User: The target is a nucleotidyltransferase domain-containing protein from Methanofollis.

Target sequence: METAAEAWPHVVGPLADHPAVLAIVLFGSTATGNRRPFSDIDLCIIASRPLQREEKEDLFSNSAPGFDLSLFQDLPLIIQYRVFRDGKVLFCRDEMQLQRLKGRTISRYLDFSHILRRCSERVLGECHARS

Starting nanobody, numbered sequentially along the chain: QVKLEESGGGLVQAGGSLRLSCAASGRTDLLSRMGWFRQTPGKERELVAAINLQVGIAHYADSVKGRFTISRDNAKSTVYLQMNSLKPEDTAVYYCAARGYFEEYGYWGPGTQVTVSS

The predicted pose of the binder on its target:
């Protein structure tokens, strides 16, 4: 593939055409040399707004063999953070909106990870989270 | 860490049915997919069925489509494989497997034997 925008156009193209999709991010994509029929490429779909259940079903109807689709808003916070840290953006409709979401996500994760680290350092088995 | 435990294997006549279960324990909140692989002696382990734990979309090997159904119960961190219309060719050790979002399948059960007699 010559560019990220041209990667897997039969899957990325239809997803990018969906009006609720803000961005599509590739992560966990180093699965190569696997001779099994099920070889996953992980794509995270970032919506521009909350999606109704039927909208999610429509969006995920674009899945194809060898692809695992996830919706960013439904991921655990640690996974949301790692999407931005480790992922490669294949499509983005609004760069400024995406950068604001990235900033908020990183800030939320760092605040949360600080609390978890403090809790895991306690020897007595008590965990007191303070905001 | 994630631990997988299978159950439900056994001996069954061709045309019969079995239901496999796989319970996951540990840090299951970070799993993205669970599924079933099978292996016969002298052959590579092959995917049978897998399910996306967030949206519930399943994928099947061509050889089992229409006969096998994978399902999930997220509240119990358990997936099931309903195997109908079993054939002698389905005889294998069946392994439950799980993966996270940034990993290949790296969590495996010990396997359960399924034997289909003609």
């Amino acid at each position: 593939m010559e560019t990220a925008a041209e990667a897997w156009p039969h899957v990325v193209g239809p997803l990018a055409d969906h009006p609720a999709v803000l961005a599509i991010v590739l992560f966990g994509s180093t699965a190569t040399g696997n001779r099994r029929p099920f070889s996953d490429i992980d794509l995270c779909i970032i919506a521009s707004r909350p999606l109704q259940r039927e909208e999610k079903e429509d969006l995920f109807s674009n899945s194809a063999p060898g692809f695992d689709l996830s919706l960013f808003q439904d991921l655990p916070l640690i996974i949301q953070y790692r999407v931005f840290r480790d992922g490669k953006v294949l499509f983005c409709r609004d760069e400024m909106q995406l950068q604001r979401l990235k900033g908020r996500t990183i800030s939320r994760y760092l605040d949360f990870s600080h609390i978890l680290r403090r809790c895991s350092e306690r020897v007595l088995g008590e965990c007191h989270a303070r905001s | 860490q994630v631990k997988l435990e299978e159950s439900g294997g056994g001996l069954v006549q061709a045309g019969g049915s079995l239901r496999l279960s796989c319970a996951a324990s540990g840090r299951t909140d970070l799993l993205s997919r669970m599924g079933w692989f099978r292996q016969t002696p002298g052959k590579e382990r092959e995917l049978v069925a897998a399910i996306n734990l967030q949206v519930g979309i399943a994928h099947y090997a061509d050889s089992v489509k229409g006969r096998f159904t994978i399902s999930r119960d997220n509240a119990k961190s358990t997936v099931y494989l309903q195997m109908n219309s079993l054939k002698p060719e389905d005889t294998a050790v069946y392994y439950c497997a799980a993966r996270g979002y940034f990993e290949e399948y790296g969590y495996w059960g010990p396997g359960t034997q399924v034997t289909v007699s003609s």

Advisor: Every structure and outcome here comes from comparing computed models, not from measurement.

User: Is the nanobody predicted to bind better with Tyr101 to Asn?

Advisor: No, far worse. In CDR3, Tyr101 rests against the target's Phe27, Leu75 and Ile79. With Asn, no reliable binding pose emerges. A small polar amide is probably a poor substitute for a broad ring on this hydrophobic patch.

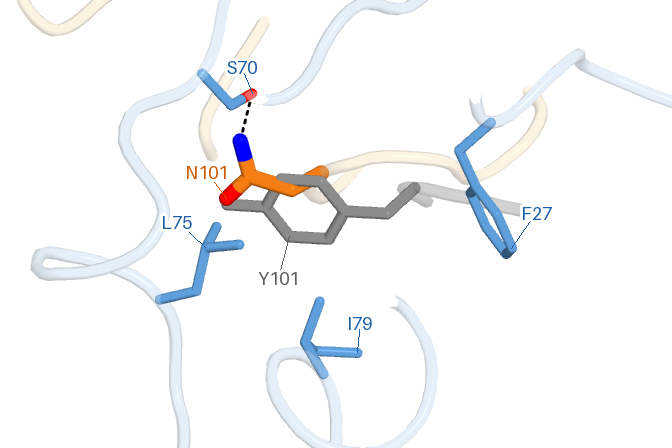
Tyr101 to Asn near target Phe27, Leu75 and Ile79, with the old side chain gray, the new one orange and target residues blue. Each close-up shows one of several predicted models, with close polar atoms joined by dashes; the discussion ignores those that don't recur across predictions.

User: What's the binding verdict on Arg33 to Trp?

Advisor: Unfavorable: much weaker predicted binding. Arg33, in CDR1, forms salt bridges with the target's Asp40 and Asp68. Trp puts a bulky, uncharged ring at that acidic spot, which may be why the model cannot place this variant with confidence.

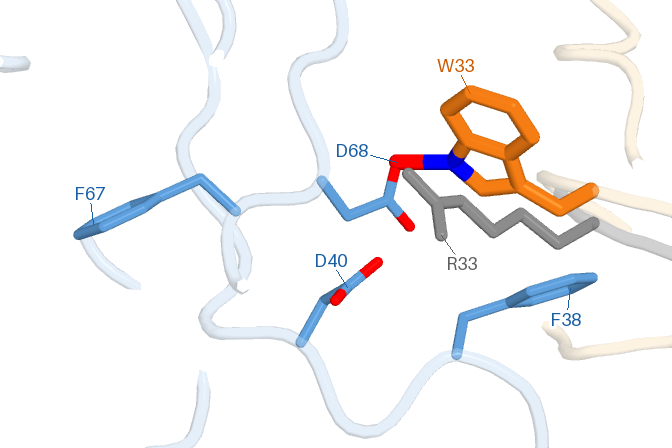
Arg33 to Trp near target Asp40, Phe67 and Asp68.

User: Rate Tyr101 to Leu as positive, negative or null for affinity.

Advisor: Strongly negative, by prediction. Leu keeps a hydrophobic side chain where Tyr meets target Phe27, Leu75 and Ile79, yet no dependable pose results. Hydrophobicity alone seems insufficient, so the ring's reach or flat shape may matter.

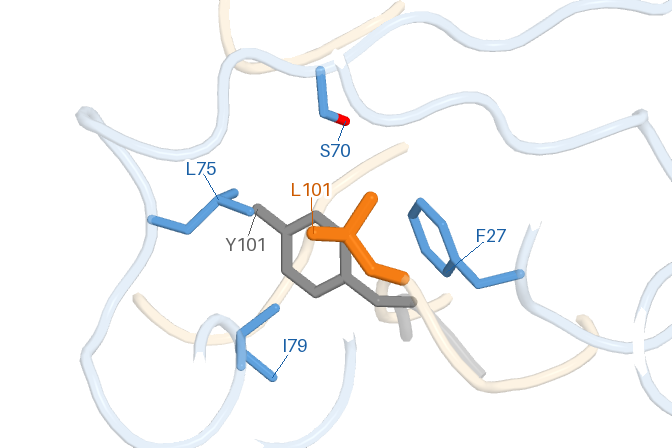
Tyr101 to Leu near target Phe27, Leu75 and Ile79.

User: Does Glu104 to Asp improve binding?

Advisor: No, it is predicted to be about the same. Glu104, in CDR3, touches target Ala31. The shorter Asp instead forms a salt bridge with target Arg36 and a hydrogen bond to Ser39. These contacts look attractive but bring no net gain, so the starting design remains the incumbent.

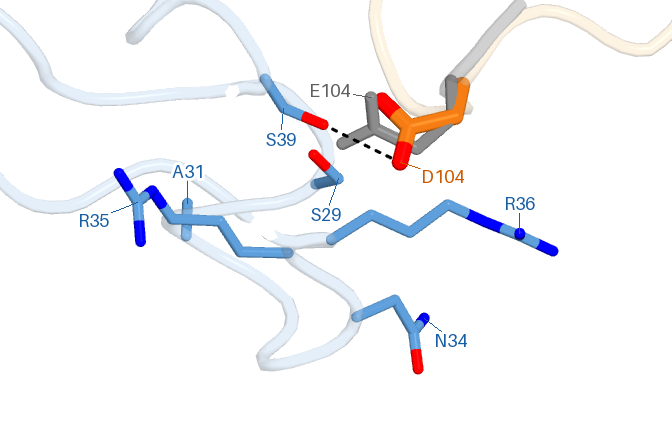
Glu104 to Asp near target Ala31, Arg36 and Ser39.

User: What's the verdict on Tyr101 to Val?

Advisor: Unfavorable: weaker modelled binding. The short, branched Val probably cannot cover target Phe27, Leu75 and Ile79 as Tyr does, and the pose is again uncertain. The contacts do not explain why the loss is milder than with Leu.

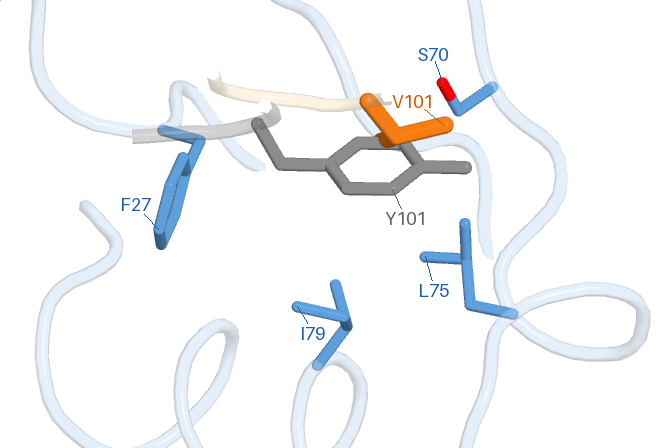
Tyr101 to Val near target Phe27, Leu75 and Ile79.

User: How would you rate Val55 to Glu?

Advisor: Positive for predicted affinity, and this variant becomes the incumbent. Val55, in CDR2, lies against target Phe60. Glu keeps that contact and also reaches target Asp74, bringing like charges together. Its longer chain may offer more contact, and target Lys56 nearby might offset the repulsion, but the reason for the gain is unclear.

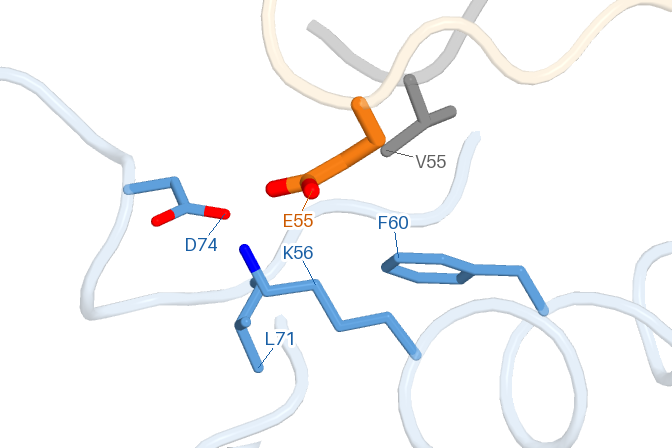
Val55 to Glu near target Lys56, Phe60 and Asp74.

User: Does the nanobody bind better with Glu104 to Gln?

Advisor: No, the prediction is worse. In the incumbent, Glu104 hydrogen-bonds to target Ser29 and Ser39 and lies against Arg36. Gln retains only Ser39, suggesting that the negative charge helps in this loop. Elsewhere, binder Arg99 gains a salt bridge with target Asp68, but binder Leu30, Asn52 and Tyr101 lose contacts with Ile79, Asp68 and Phe27, respectively.

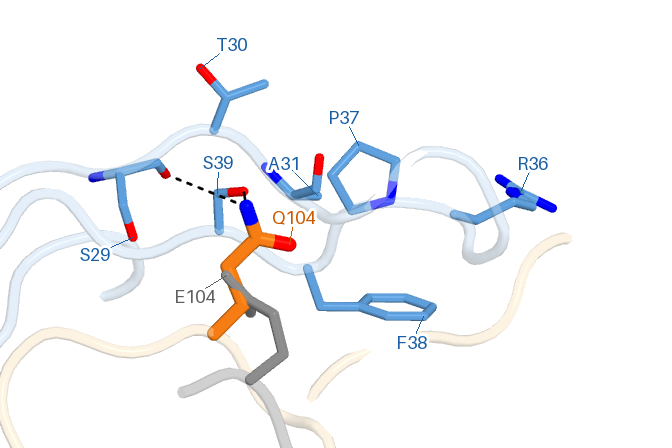
Glu104 to Gln near target Ser29, Arg36 and Ser39.

User: What's the verdict on Glu55 to Ile together with Glu104 to Pro?

Advisor: Unfavorable: weaker predicted binding. Ile55 still touches target Phe60 but leaves Asp74, while Pro104, with no side-chain hydrogen bonding to offer, makes no consistent contact. The pose shifts. Binder Arg99 gains a salt bridge with target Asp68, but Arg33 loses its bridge to Asp40, Asn52 its bond to Asp68, and Leu30 its contact with Ile79. Neither mutation can be blamed alone.

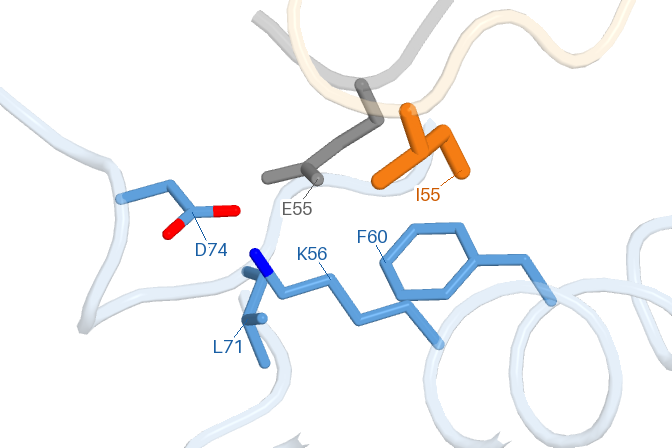
Glu55 to Ile near target Phe60 and Asp74.

User: Rate Leu30 to Ile for affinity.

Advisor: Negative, most likely, going by the model. Leu30, in CDR1, nestles against target Pro76 and Ile79. Ile holds neither steadily, and binder Tyr101 loses target Phe27. The two side chains are the same size, so branching nearer the backbone probably spoils the fit.

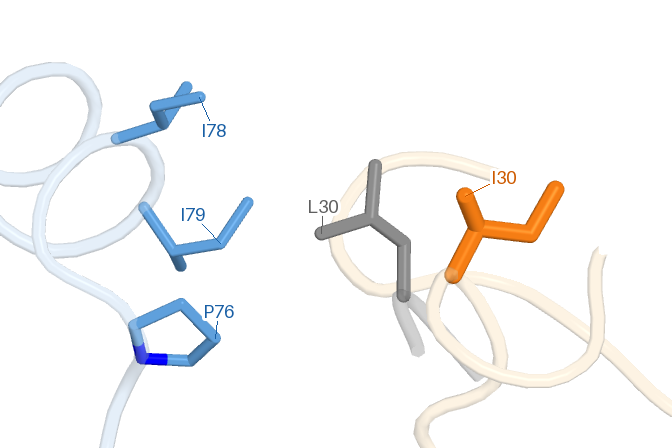
Leu30 to Ile near target Pro76 and Ile79.

User: Is binding better with Phe102 to Gly?

Advisor: Yes, it is predicted to be better, making this the incumbent. Phe102, in CDR3, contacts target Phe27, Gly28, Ile79 and Arg82. Gly gives that up, but its backbone hydrogen-bonds to the backbone of target Ser29 and to Asp42. More hydrogen bonds appear elsewhere: binder Ser32 to target Asp68, Arg33 to the Phe67 backbone, and Gln54 to the Leu71 backbone. Removing the ring may let the nanobody settle closer.

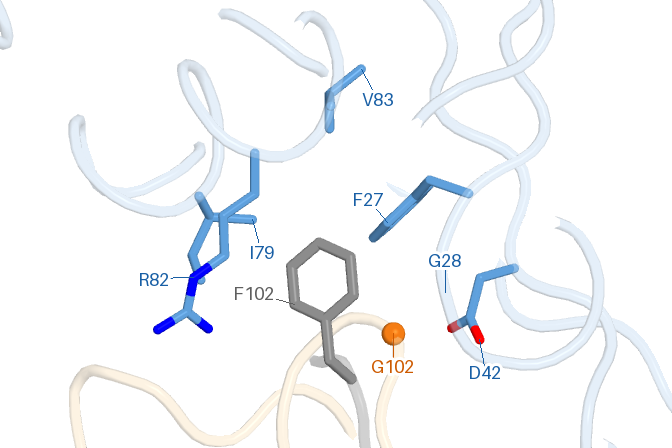
Phe102 to Gly near target Phe27, Asp42, Ile79 and Arg82.

User: What's the binding verdict on Arg33 to Lys?

Advisor: Favorable: stronger predicted binding, so Lys33 is carried forward. Like Arg in the incumbent, Lys forms a salt bridge with target Asp40, hydrogen-bonds to the Phe67 backbone and touches Asp68. Binder Tyr105 also picks up target Phe38. The slimmer cation may fit more easily, though its own unchanged contacts do not account for the gain.

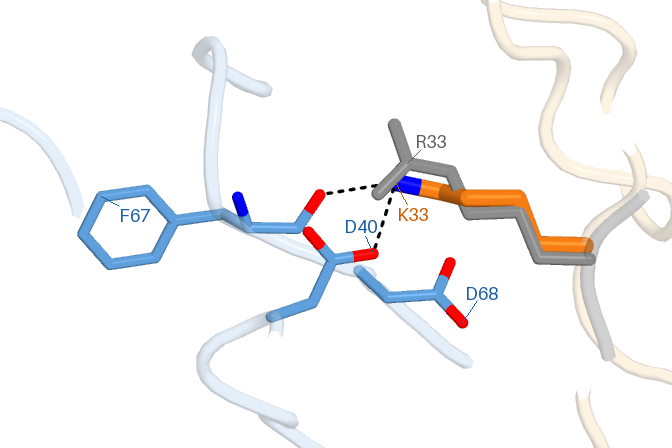
Arg33 to Lys near target Asp40, Phe67 and Asp68.

User: Is Gly102 to Ala positive, negative or null?

Advisor: Negative for computed affinity. Ala touches target Phe27 but loses Gly's backbone hydrogen bond with Ser29, and binder Lys33 slips off target Asp68. Since Gly outperforms both Phe and Ala, even a methyl group may obstruct the backbone's approach, or the loop may need glycine's flexibility.

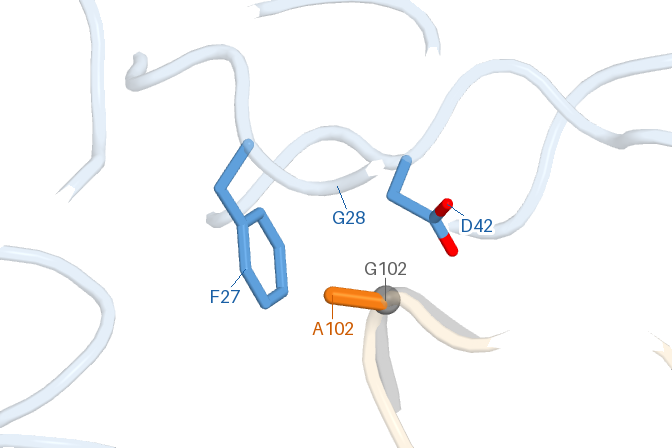
Gly102 to Ala near target Phe27, Gly28 and Asp42.

User: Does pairing Asp29 to Tyr with His59 to Asp improve binding?

Advisor: Yes, in the prediction, and both join the incumbent. In CDR1, Asp29 only grazes target Pro76, whereas Tyr packs against it, as aromatic rings often do with proline. In CDR2, His59 contacts target Ser63, Ala64 and Pro65 and hydrogen-bonds to the Ala64 backbone, while Asp merely brushes the stretch from Ala64 to Phe67. The new ring contact is a plausible source of the gain, but no variant separates the two mutations.

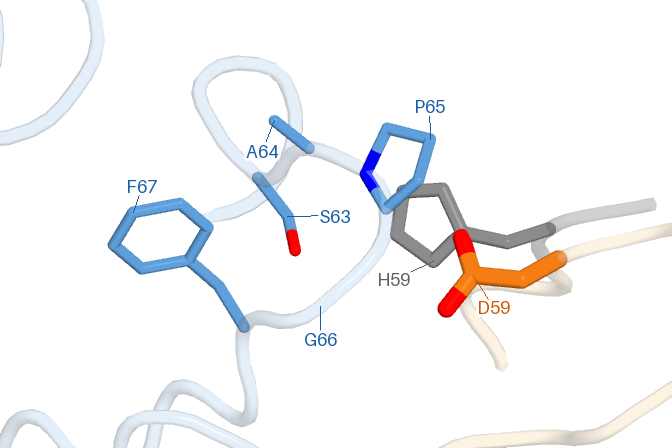
His59 to Asp near the target stretch from Ser63 to Phe67.

User: What's the verdict on Leu30 to Gly with Lys33 to Arg?

Advisor: Unfavorable: far weaker predicted binding. Gly30 loses Leu's hold on target Pro76 and Ile79. Arg33 bridges to both Asp40 and Asp68 on the target but drops the bond to the Phe67 backbone. Binder Ser32, Gln54 and Glu55 also lose contacts with target Asp68, Ser70 and Lys56, respectively. Earlier single mutations favor Leu30 over Ile and Lys33 over Arg, so both changes may contribute.

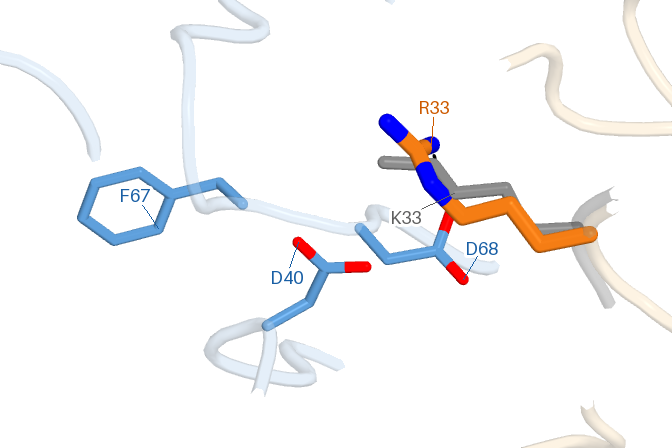
Lys33 to Arg near target Asp40, Phe67 and Asp68.

User: Rate Asn52 to Gln combined with Glu104 to Ile.

Advisor: Strongly negative for modelled affinity. Asn52, in CDR2, hydrogen-bonds to target Asp68 and the Leu69 backbone, and the longer Gln keeps only Asp68. Ile104 cannot make Glu's bonds to target Ser29 and Ser39 and hardly reaches Arg36. Binder Lys33 gains a salt bridge with target Asp68 but loses its Phe67 backbone bond, while Ser32 loses Asp68 and Leu30 loses Ile79. The polar network seems to fray, though each mutation's share is unknown.

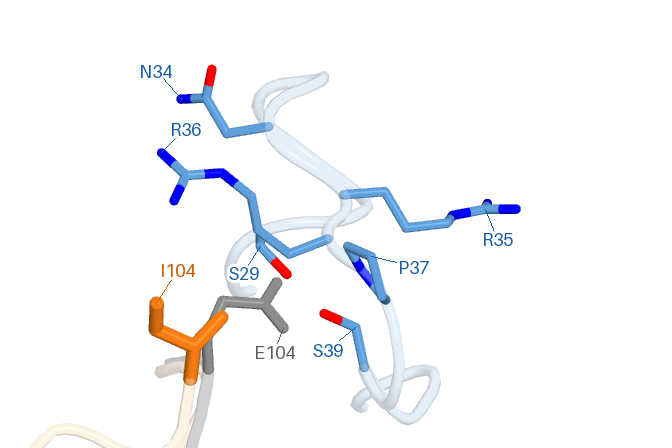
Glu104 to Ile near target Ser29, Arg36 and Ser39.

User: Does the nanobody bind better with Tyr101 to Asp?

Advisor: No, the prediction is far worse, and the incumbent stays. Tyr101 now sits against target Phe27, Ser70, Leu75 and Ile79. With Asp, no trustworthy pose is found. It removes the ring and would put a charge on a largely hydrophobic surface, which is probably costly.

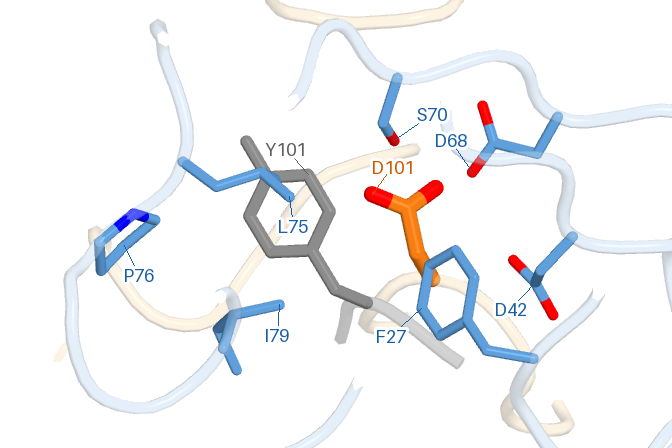
Tyr101 to Asp, laid onto the earlier design's pose, near target Phe27, Ser70, Leu75 and Ile79.

User: Which design is best overall, and what does this target want from a binder?

Advisor: The best carries Asp29 to Tyr, Arg33 to Lys, Val55 to Glu, His59 to Asp and Phe102 to Gly. It is predicted to bind far better than the start, with a confidently modelled interface.

Final sequence: QVKLEESGGGLVQAGGSLRLSCAASGRTYLLSKMGWFRQTPGKERELVAAINLQEGIADYADSVKGRFTISRDNAKSTVYLQMNSLKPEDTAVYYCAARGYGEEYGYWGPGTQVTVSS

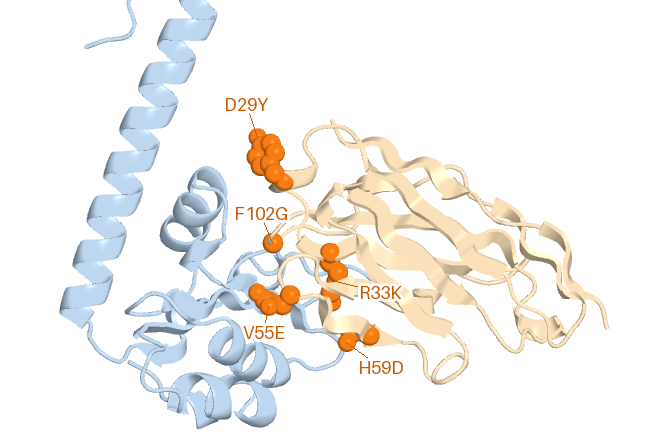
The whole final complex, with the target pale blue, the binder pale orange and side chains that differ from the start as orange spheres.

The predictions favor covering the target's hydrophobic patch of Phe27, Leu75, Pro76 and Ile79 with binder Tyr101 and Leu30. Tyr29 adds to that cover, though its benefit appears only alongside Asp59.

At the target's acidic Asp40, Asp42 and Asp68, they favor positive charge, with Lys at binder position 33 and Arg99 bridging to all three. Binder Ser32, Asn52 and Gln54 add hydrogen bonds along the target strand from Asp68 to Leu71, although their individual value is untested.

They also favor Gly at binder position 102, whose backbone bonds to target Ser29 and Asp42, and an acidic residue at 104, facing target Arg36 and Ser39. At binder position 55, Glu is preferred to Val against target Lys56 and Phe60, despite nearby Asp74.

On the binder, the predictions argue against smaller or non-aromatic residues at 101, Trp at 33, Ile at 30, restoring a side chain at 102 and removing the charge at 104.